Interviewer: What makes this site a hard one to bind?

Designer: The target is a TNase-like domain-containing protein from Gemmataceae, and the face in question mixes charges closely. Arginines and lysines stand beside aspartates and glutamates, with an exposed tyrosine and a few greasy side chains among them. A binder's acid that pairs with a target arginine may therefore also sit near a target acid that repels it. Each side chain has to satisfy one neighbour without offending the next.

Interviewer: Here are the sequences, each numbered from its first residue.
Target: MIPLLYVFALCTAIDGDTLRCGDERVRLARIDSVERGQPGFQEAKDAMRLMIEGKEVRCYVRKREKYGRLLGECGTAETPSLSDAMLDRGLAEPYRGKP
Starting design, a 79-residue minibinder: NEELYEFVKRKAREFIEKLDEYGPEDDEERPKVHDFEKKYIEDLVEEVRNMGYDISDEEVFDMFDSLLDKAFDEEEAQN

Folding the sequences together gives this model.
């Protein structure tokens, strides 16, 4: 499976592990962040927003999920791996579900 | 506001059930699904407003988006 490169000019954070980039949702495959309604949700979402707002976001997408989300890993010039940044800050955990 | 949270969570699950009616999302269906989602969210925001909750349209959208995303996670874990 060869991942495809997507380059986005405008992204926002849905939460700590998923971006909204135009009409696309991009789920970061390697991490899991806290759900809405749990302590730390807004902190994780804000951290993601601050890393991506106003910046070009590059995503290596391995597939499109059943309901249309892109599944992959993303980064910016300043933060090459958003997943690693979230893990390093303790704002996400490694994803434990099925690959 | 637990009542609102549960209402919006239910609406996210209902949205997924409606998506199943479109079949597999491909290039032809994707624009139609996006238009449906936009209308669904607009209706949801209006419905919440008419219920009298003190919450902005943007906050309702954010709540729906995050709850829908978690529901997508659950669906993908089952498949």
């Amino acid at each position: 499976m060869i991942p495809l490169l997507y380059v986005f000019a405008l992204c926002t954070a849905i939460d700590g592990d998923t971006l909204r980039c135009g009409d696309e949702r991009v789920r970061l495959a390697r991490i899991d962040s806290v759900e809405r309604g749990q302590p730390g949700f807004q902190e994780a979402k804000d951290a993601m927003r601050l890393m991506i707002e106003g910046k070009e976001v590059r995503c290596y997408v391995r597939k499109r999920e059943k309901y249309g989300r892109l599944l992959g890993e993303c980064g910016t010039a300043e933060t090459p791996s958003l997943s690693d940044a979230m893990l390093d800050r303790g704002l996400a955990e490694p994803y434990r579900g099925k690959p | 506001n637990e009542e609102l949270y549960e209402f919006v969570k239910r609406k996210a699950r209902e949205f997924i059930e409606k998506l199943d009616e479109y079949g597999p999302e491909d290039d032809e269906e994707r624009p139609k699904v996006h238009d449906f989602e936009k209308k669904y969210i607009e209706d949801l925001v209006e419905e919440v407003r008419n219920m009298g909750y003190d919450i902005s349209d943007e906050e309702v959208f954010d709540m729906f988006d995050s709850l829908l995303d978690k529901a997508f996670d659950e669906e993908e874990a089952q498949n």

Designer: The binder is three helices. Helix 1 places Ile16, Leu19 and Asp20 by the target's Tyr67. Helix 2 brings Arg30 near the target's Arg64, and Glu37 to its Arg20 and Arg25. Helix 3 supplies most of the rest, from Asp62 to Glu76. The structures, like the effects on binding, come from a prediction model's scoring of the interface; nothing here was measured.

Interviewer: The first trial is on helix 2, His34Tyr. What does an aromatic ring with a hydroxyl do there?

Designer: His34Tyr brings no real change in predicted affinity, so the working design stays as it is. His34 only grazes the target's Asp23. Tyr34 lies against Asp23 and hydrogen-bonds to the target's Glu24. Perhaps these contacts sit too near the rim to count for much.

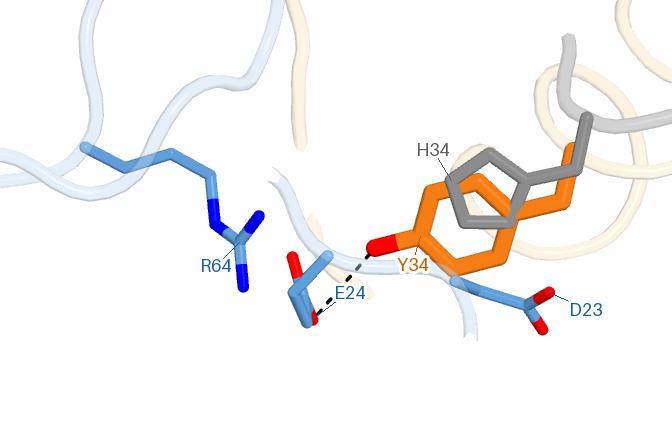
His34Tyr, with the old side chain in gray, the new one in orange and the target's Asp23, Glu24 and Arg64 in blue. Dashes in these pictures mark polar contacts in a single prediction; the description keeps to bonds found in a majority of the models.

Interviewer: Next is helix 3, where Asp69 becomes the smallest residue of all: Asp69Gly.

Designer: A predicted loss, and a plain one; Asp69 is kept. The aspartate has a mixed position. It forms a salt bridge with the target's Arg69, hydrogen-bonds to Thr18 and touches Ile14, yet it sits close to the target's Asp15 and Asp17, which carry the same charge. Glycine escapes that repulsion but keeps only a faint touch on Arg69. The likely reason for the loss is that glycine has no side chain to hydrogen-bond with.

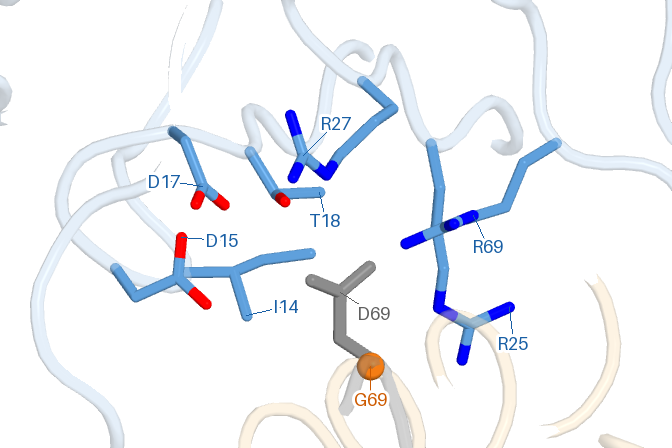
Asp69Gly, shown with the target's Ile14, Asp15, Asp17, Thr18, Arg25, Arg27 and Arg69.

Interviewer: Phe61Tyr adds a single hydroxyl near the start of helix 3. Does it matter?

Designer: Phe61Tyr is predicted to bind about as tightly as the working design, which is not replaced. Phe61 makes only slight contact with the target's Arg20, and so does Tyr61. The ring stays and the hydroxyl finds no new partner, which fits the flat result.

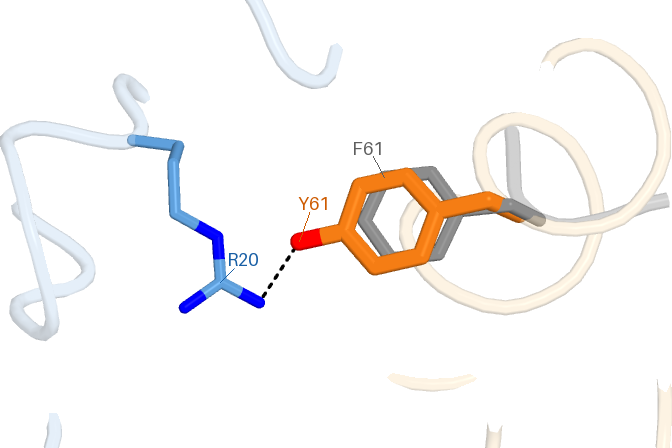
Phe61Tyr beside the target's Arg20.

Interviewer: Arg30, on helix 2, faces a target arginine. The trial is Arg30Tyr.

Designer: Arg30Tyr is computed to be unfavorable, and the arginine remains. Arg30 lies along the target's Arg64 despite their like charges. Tyr30 still covers Arg64 and reaches Gly68 as well, so lost contact doesn't explain the result. One possibility is that a positive charge is useful here, with the target's acidic Glu24 nearby.

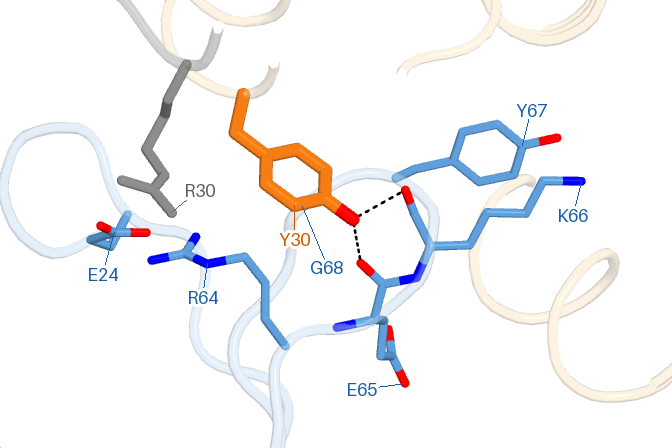
Arg30Tyr, with the target's Glu24, Arg64, Glu65, Lys66, Tyr67 and Gly68.

Interviewer: Now a double replacement on helix 3, Asp69Trp/Glu76Arg: a large ring at one position, a reversed charge at the other.

Designer: Asp69Trp/Glu76Arg is expected to be a much weaker binder, and it is dropped. The model no longer settles on a reliable placement, so there are no new contacts to read. What is at stake is Asp69's polar network and Glu76's hydrogen bond to the backbone of the target's Lys66. Tryptophan's bulk may not fit where Asp69 sat, but the trial can't divide the blame between the two.

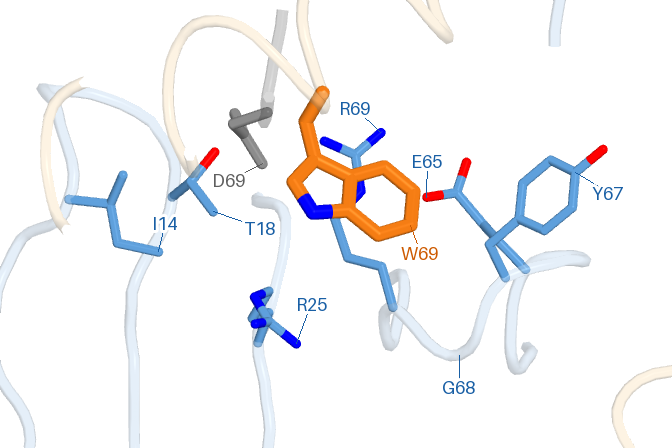
Asp69Trp, with the target's Ile14, Thr18, Arg25, Glu65, Tyr67, Gly68 and Arg69.

Interviewer: Asp65Phe trades an acid in the middle of helix 3 for a greasy ring.

Designer: For Asp65Phe, predicted affinity is far lower, and the working design is unchanged. Asp65 forms salt bridges with the target's Arg20 and Arg25 and also touches Ile14. With phenylalanine, the binder is no longer placed with any confidence. The simplest inference is that both arginines are left without their acidic partner.

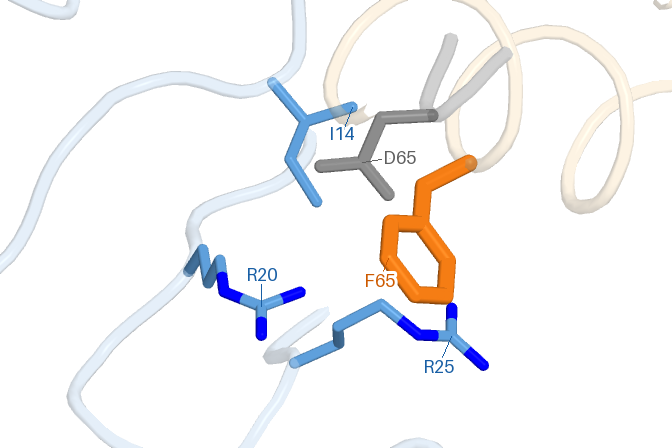
Asp65Phe, with the target's Ile14, Arg20 and Arg25.

Interviewer: Glu37Asp/Phe72Glu shortens an acid on helix 2 and puts a charge in place of a ring on helix 3.

Designer: That pair carries a large predicted loss, and neither replacement is kept. Glu37 pairs with the target's Arg20 and Arg25, while Phe72 rests against Arg25, Tyr67 and Arg69. The modelled position becomes unreliable, so the new side chains can't be interpreted. Losing the aromatic surface may matter, but this trial alone doesn't show which replacement does the harm.

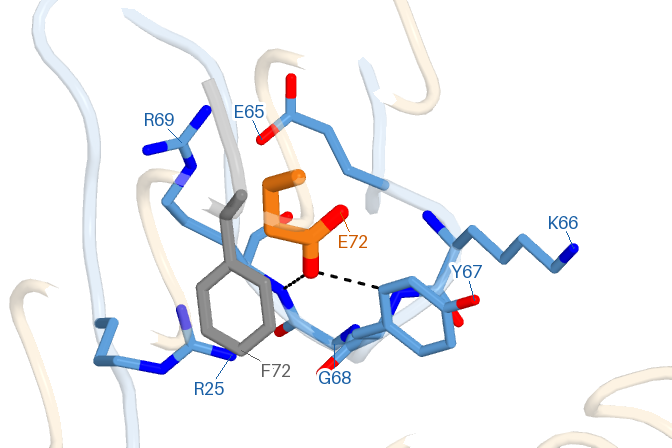
Phe72Glu, with the target's Arg25, Glu65, Lys66, Tyr67, Gly68 and Arg69.

Interviewer: Back to helix 2, with a small greasy side chain this time: Arg30Val.

Designer: Arg30Val is predicted to bind more weakly, so Arg30 stays again. Valine makes no lasting contact with the target, and the binder's Ser66 no longer lies against the target's Arg36. Like tyrosine, valine lacks the positive charge, so the earlier inference still holds.

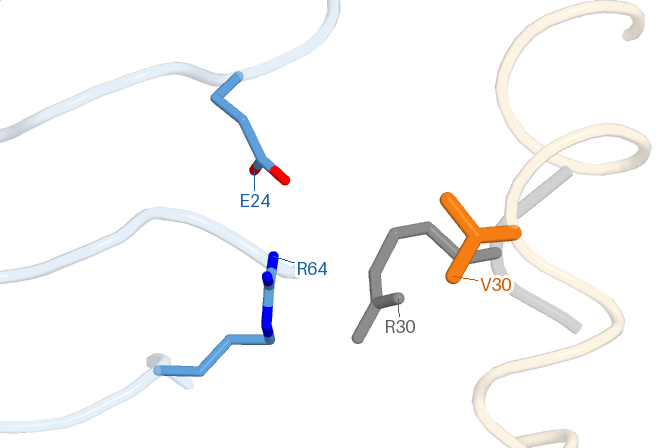
Arg30Val, with the target's Glu24 and Arg64.

Interviewer: Glu37Asp now comes by itself. The charge is the same and the side chain is shorter by one carbon.

Designer: Alone, Glu37Asp is a plain predicted loss, though not the collapse seen when it was paired with Phe72Glu. The glutamate is retained. Asp37 still bridges to the target's Arg20 and Arg25, but the binder's Arg30 moves off Arg64. The shorter reach may upset how helix 2 sits; the direct contacts of residue 37 don't account for the loss.

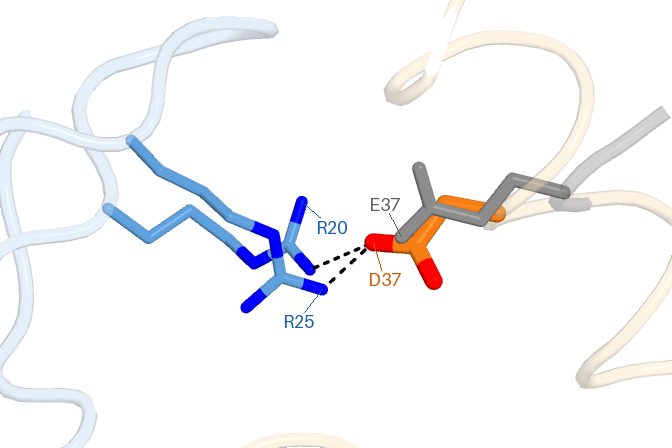
Glu37Asp, with the target's Arg20 and Arg25.

Interviewer: Glu76Gln removes a charge near the end of helix 3 and barely alters the shape.

Designer: Glu76Gln is expected to be a weaker binder, and the working design keeps Glu76. The glutamate sits against the target's Glu65, an awkward neighbour of like charge, but its side chain also hydrogen-bonds to the backbone of Lys66. Glutamine keeps the contact with Glu65 and loses that hydrogen bond. The lost bond probably outweighs any relief from repulsion.

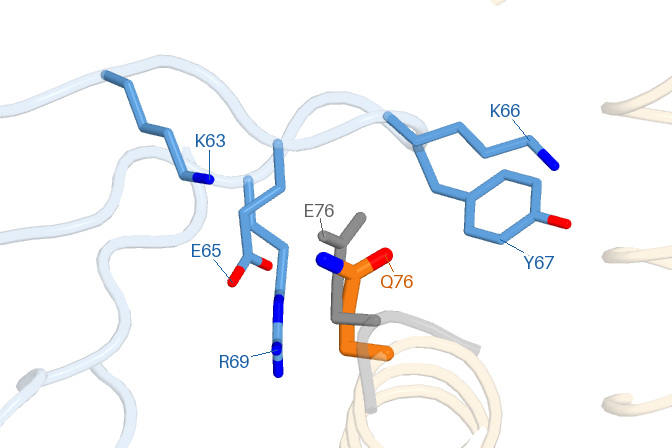
Glu76Gln, with the target's Lys63, Glu65, Lys66, Tyr67 and Arg69.

Interviewer: Another pair on helix 3, Ser66Phe/Asp73Gln: a small polar residue becomes a large ring, and an acid becomes its longer, neutral cousin.

Designer: Ser66Phe/Asp73Gln is computed to be strongly unfavorable and goes no further. Ser66 hydrogen-bonds to the target's Arg36 and nestles by Phe41. Asp73 forms salt bridges with Arg27 and Arg69, though the target's Asp17 and Asp32 are close by. No trustworthy placement survives. Glutamine can't supply the negative charge those arginines had, but phenylalanine's size could be equally at fault.

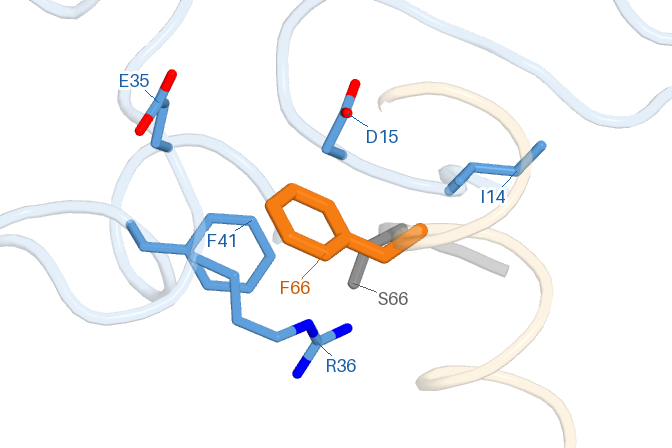
Ser66Phe, with the target's Ile14, Asp15, Glu35, Arg36 and Phe41.

Interviewer: Phe61Arg/Leu68Met puts a charge at position 61 and a more flexible greasy chain at 68.

Designer: Predicted affinity is lower, and both original residues stay. Arg61 loses the slight touch that Phe61 had on the target's Arg20, while Met68 brushes Arg25 just as Leu68 did. The backbone hydrogen bond from the binder's Asp69 to the target's Arg69 also disappears. An arginine facing an arginine is a plausible cause, but Leu68Met hasn't been tried separately.

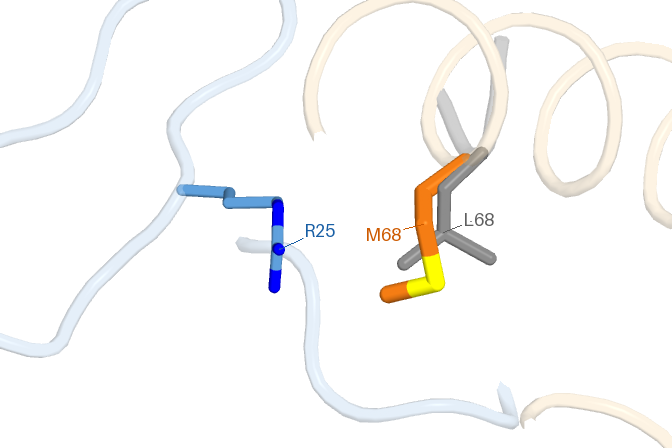
Leu68Met beside the target's Arg25.

Interviewer: Asp65Leu revisits position 65 with a greasy side chain that has no ring.

Designer: Asp65Leu gives another large predicted loss, and the aspartate stays. Once more the binder has no dependable placement. Leucine and phenylalanine differ in shape but both lack a negative charge, which supports the idea that the target's Arg20 and Arg25 need an acid here.

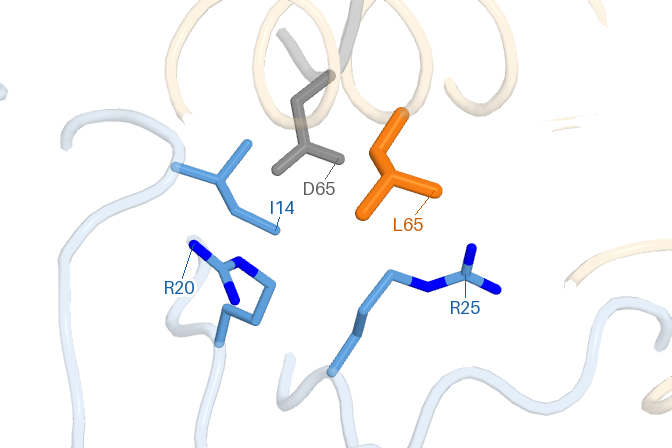
Asp65Leu, with the target's Ile14, Arg20 and Arg25.

Interviewer: Position 69 returns too, with Asp69Ser: small and polar, but uncharged.

Designer: Asp69Ser is predicted to bind more tightly, a plain gain, and it becomes the working design. Serine gives up the salt bridge with the target's Arg69, but its side chain hydrogen-bonds to Asp15 and Thr18, and the backbone bond to Arg69 remains. The likely benefit is that a neutral hydroxyl can sit beside the target's acids without repulsion. Glycine was neutral too, but had no hydroxyl to offer.

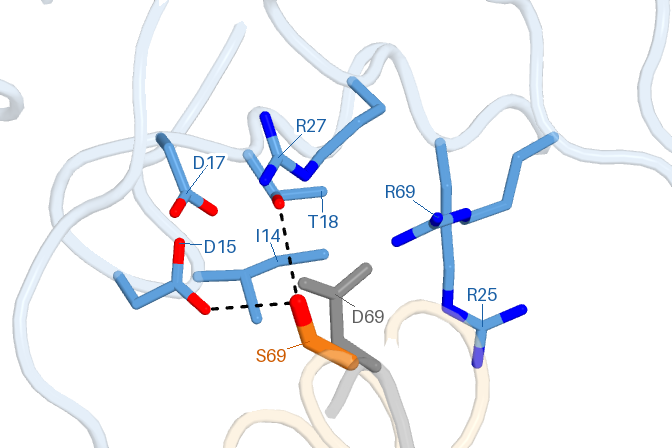
Asp69Ser, with the target's Ile14, Asp15, Asp17, Thr18, Arg25, Arg27 and Arg69.

Interviewer: On that new background comes Asp73Glu, which keeps the acid and lengthens it by one carbon.

Designer: Asp73Glu is expected to be a far weaker binder, so Asp73 stays. The aspartate bridges to the target's Arg27 and Arg69 with Asp17 and Asp32 close at hand. With glutamate, the model loses its confident placement. Since the charge is unchanged, the extra length is the natural suspect.

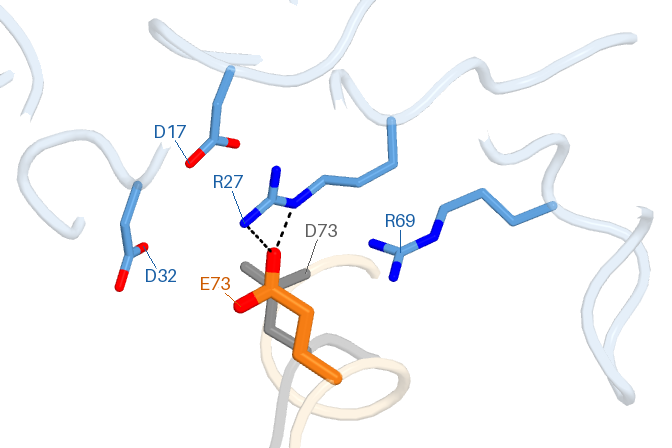
Asp73Glu, with the target's Asp17, Arg27, Asp32 and Arg69.

Interviewer: Phe72Thr swaps the ring on helix 3 for a small, partly polar side chain.

Designer: The predicted loss is large, and Phe72 is kept. Thr72 still meets the target's Arg69 but gives up Arg25 and Tyr67. A new salt bridge from the binder's Asp62 to the target's Arg36 doesn't make up for it. Threonine is probably too small to cover what the ring covers.

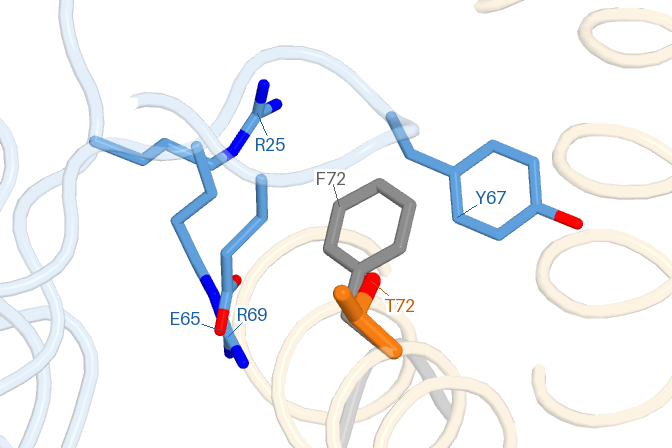
Phe72Thr, with the target's Arg25, Glu65, Tyr67 and Arg69.

Interviewer: Asp20Asn/Pro24Phe joins a neutralised acid on helix 1 to a new ring in the loop after it.

Designer: Asp20Asn/Pro24Phe leaves predicted affinity essentially level, and the working design carries on without it. In this background Asp20 has a salt bridge with the target's Lys66, which asparagine loses, while the hydrogen bond to Tyr67 persists. Phe24 adds only a light touch on Lys66. The surviving Tyr67 contact may be what matters most, although two small effects could also be cancelling.

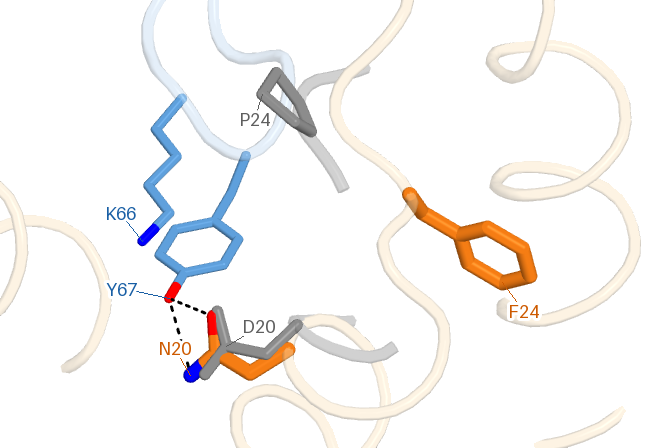
Asp20Asn/Pro24Phe, with the target's Lys66 and Tyr67.

Interviewer: Glu75Ala/Asn79Gln works at the far end of helix 3 and the tail beyond it.

Designer: Glu75Ala/Asn79Gln is a plain predicted gain and becomes the working design. Ala75 still rests on the target's Tyr67, as Glu75 did. Residue 79 exchanges a backbone hydrogen bond to Lys98 for side-chain contact with Lys66. Elsewhere, the binder's Arg30 now forms a salt bridge with the target's Glu24. Glutamine's longer reach may help, but the two replacements came together and the credit can't be assigned.

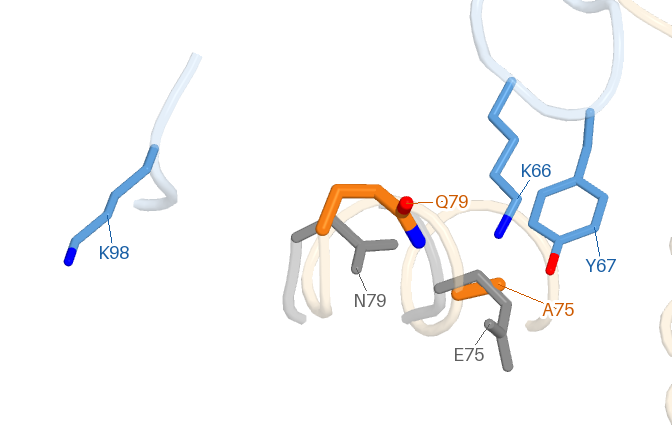
Glu75Ala/Asn79Gln, with the target's Lys66, Tyr67 and Lys98.

Interviewer: The same two positions then both take proline, as Ala75Pro/Gln79Pro.

Designer: Ala75Pro/Gln79Pro is predicted to bind much more weakly, and it is rejected. Neither proline holds on to the target, and neighbouring Glu76 loses its contacts with Glu65 and Lys66. Proline fits poorly inside a helix, so position 75 is the likelier culprit, though the pair was never separated.

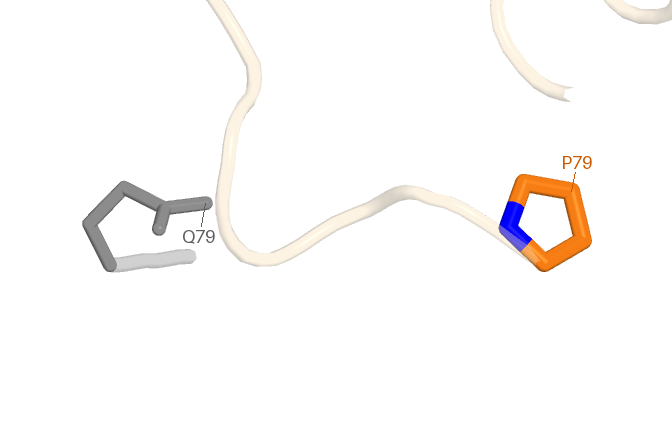
Gln79Pro, with the old binder laid onto the new pose and no target residue close enough to be drawn.

Interviewer: So which design comes out on top?

Designer: The one carrying Asp69Ser/Glu75Ala/Asn79Gln. It is predicted to be a far stronger binder than the starting design, with a confidently modelled interface. Whether it binds in reality is unknown.
Best design: NEELYEFVKRKAREFIEKLDEYGPEDDEERPKVHDFEKKYIEDLVEEVRNMGYDISDEEVFDMFDSLLSKAFDEAEAQQ

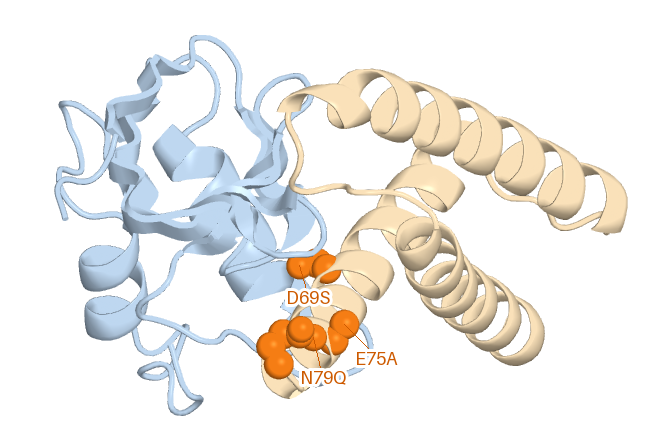
The whole final complex, with the target in pale blue, the binder in pale orange and the side chains that differ from the start as orange spheres.

Interviewer: What, then, does this target want from a binder?

Designer: The predictions favor short, well-placed acids on helix 3 facing the target's arginines. Position 65 wants aspartate for Arg20 and Arg25; greasy replacements there are computed to be ruinous. Position 73 wants aspartate for Arg27 and Arg69, and even glutamate fails. On helix 2, position 37 favors glutamate over aspartate, so an acid's length matters as well as its charge.

Position 72 needs a broad aromatic side chain across Arg25, Tyr67 and Arg69. Threonine fails there, and glutamate did badly in a pair. Position 69 favors a small hydroxyl beside Asp15 and Thr18: glycine offers too little, aspartate brings repulsion, and tryptophan failed alongside another replacement. Position 76 favors glutamate, which holds the backbone of Lys66, and position 30 favors arginine over tyrosine or valine.

Interviewer: And where is there freedom, or doubt?

Designer: Tyrosine is tolerated at positions 34 and 61, with no predicted benefit. Arginine at 61 is suspect, but was tried only with Leu68Met. Alanine at 75 and glutamine at 79 are favored as a pair, and prolines there are best avoided. Ser66 looks well suited to Arg36 and Phe41, but its one replacement was tied to a change at Asp73. The broad lesson is to match each charge at the right length, keep the ring over Tyr67, and use a small neutral polar group where the target's own acids crowd in.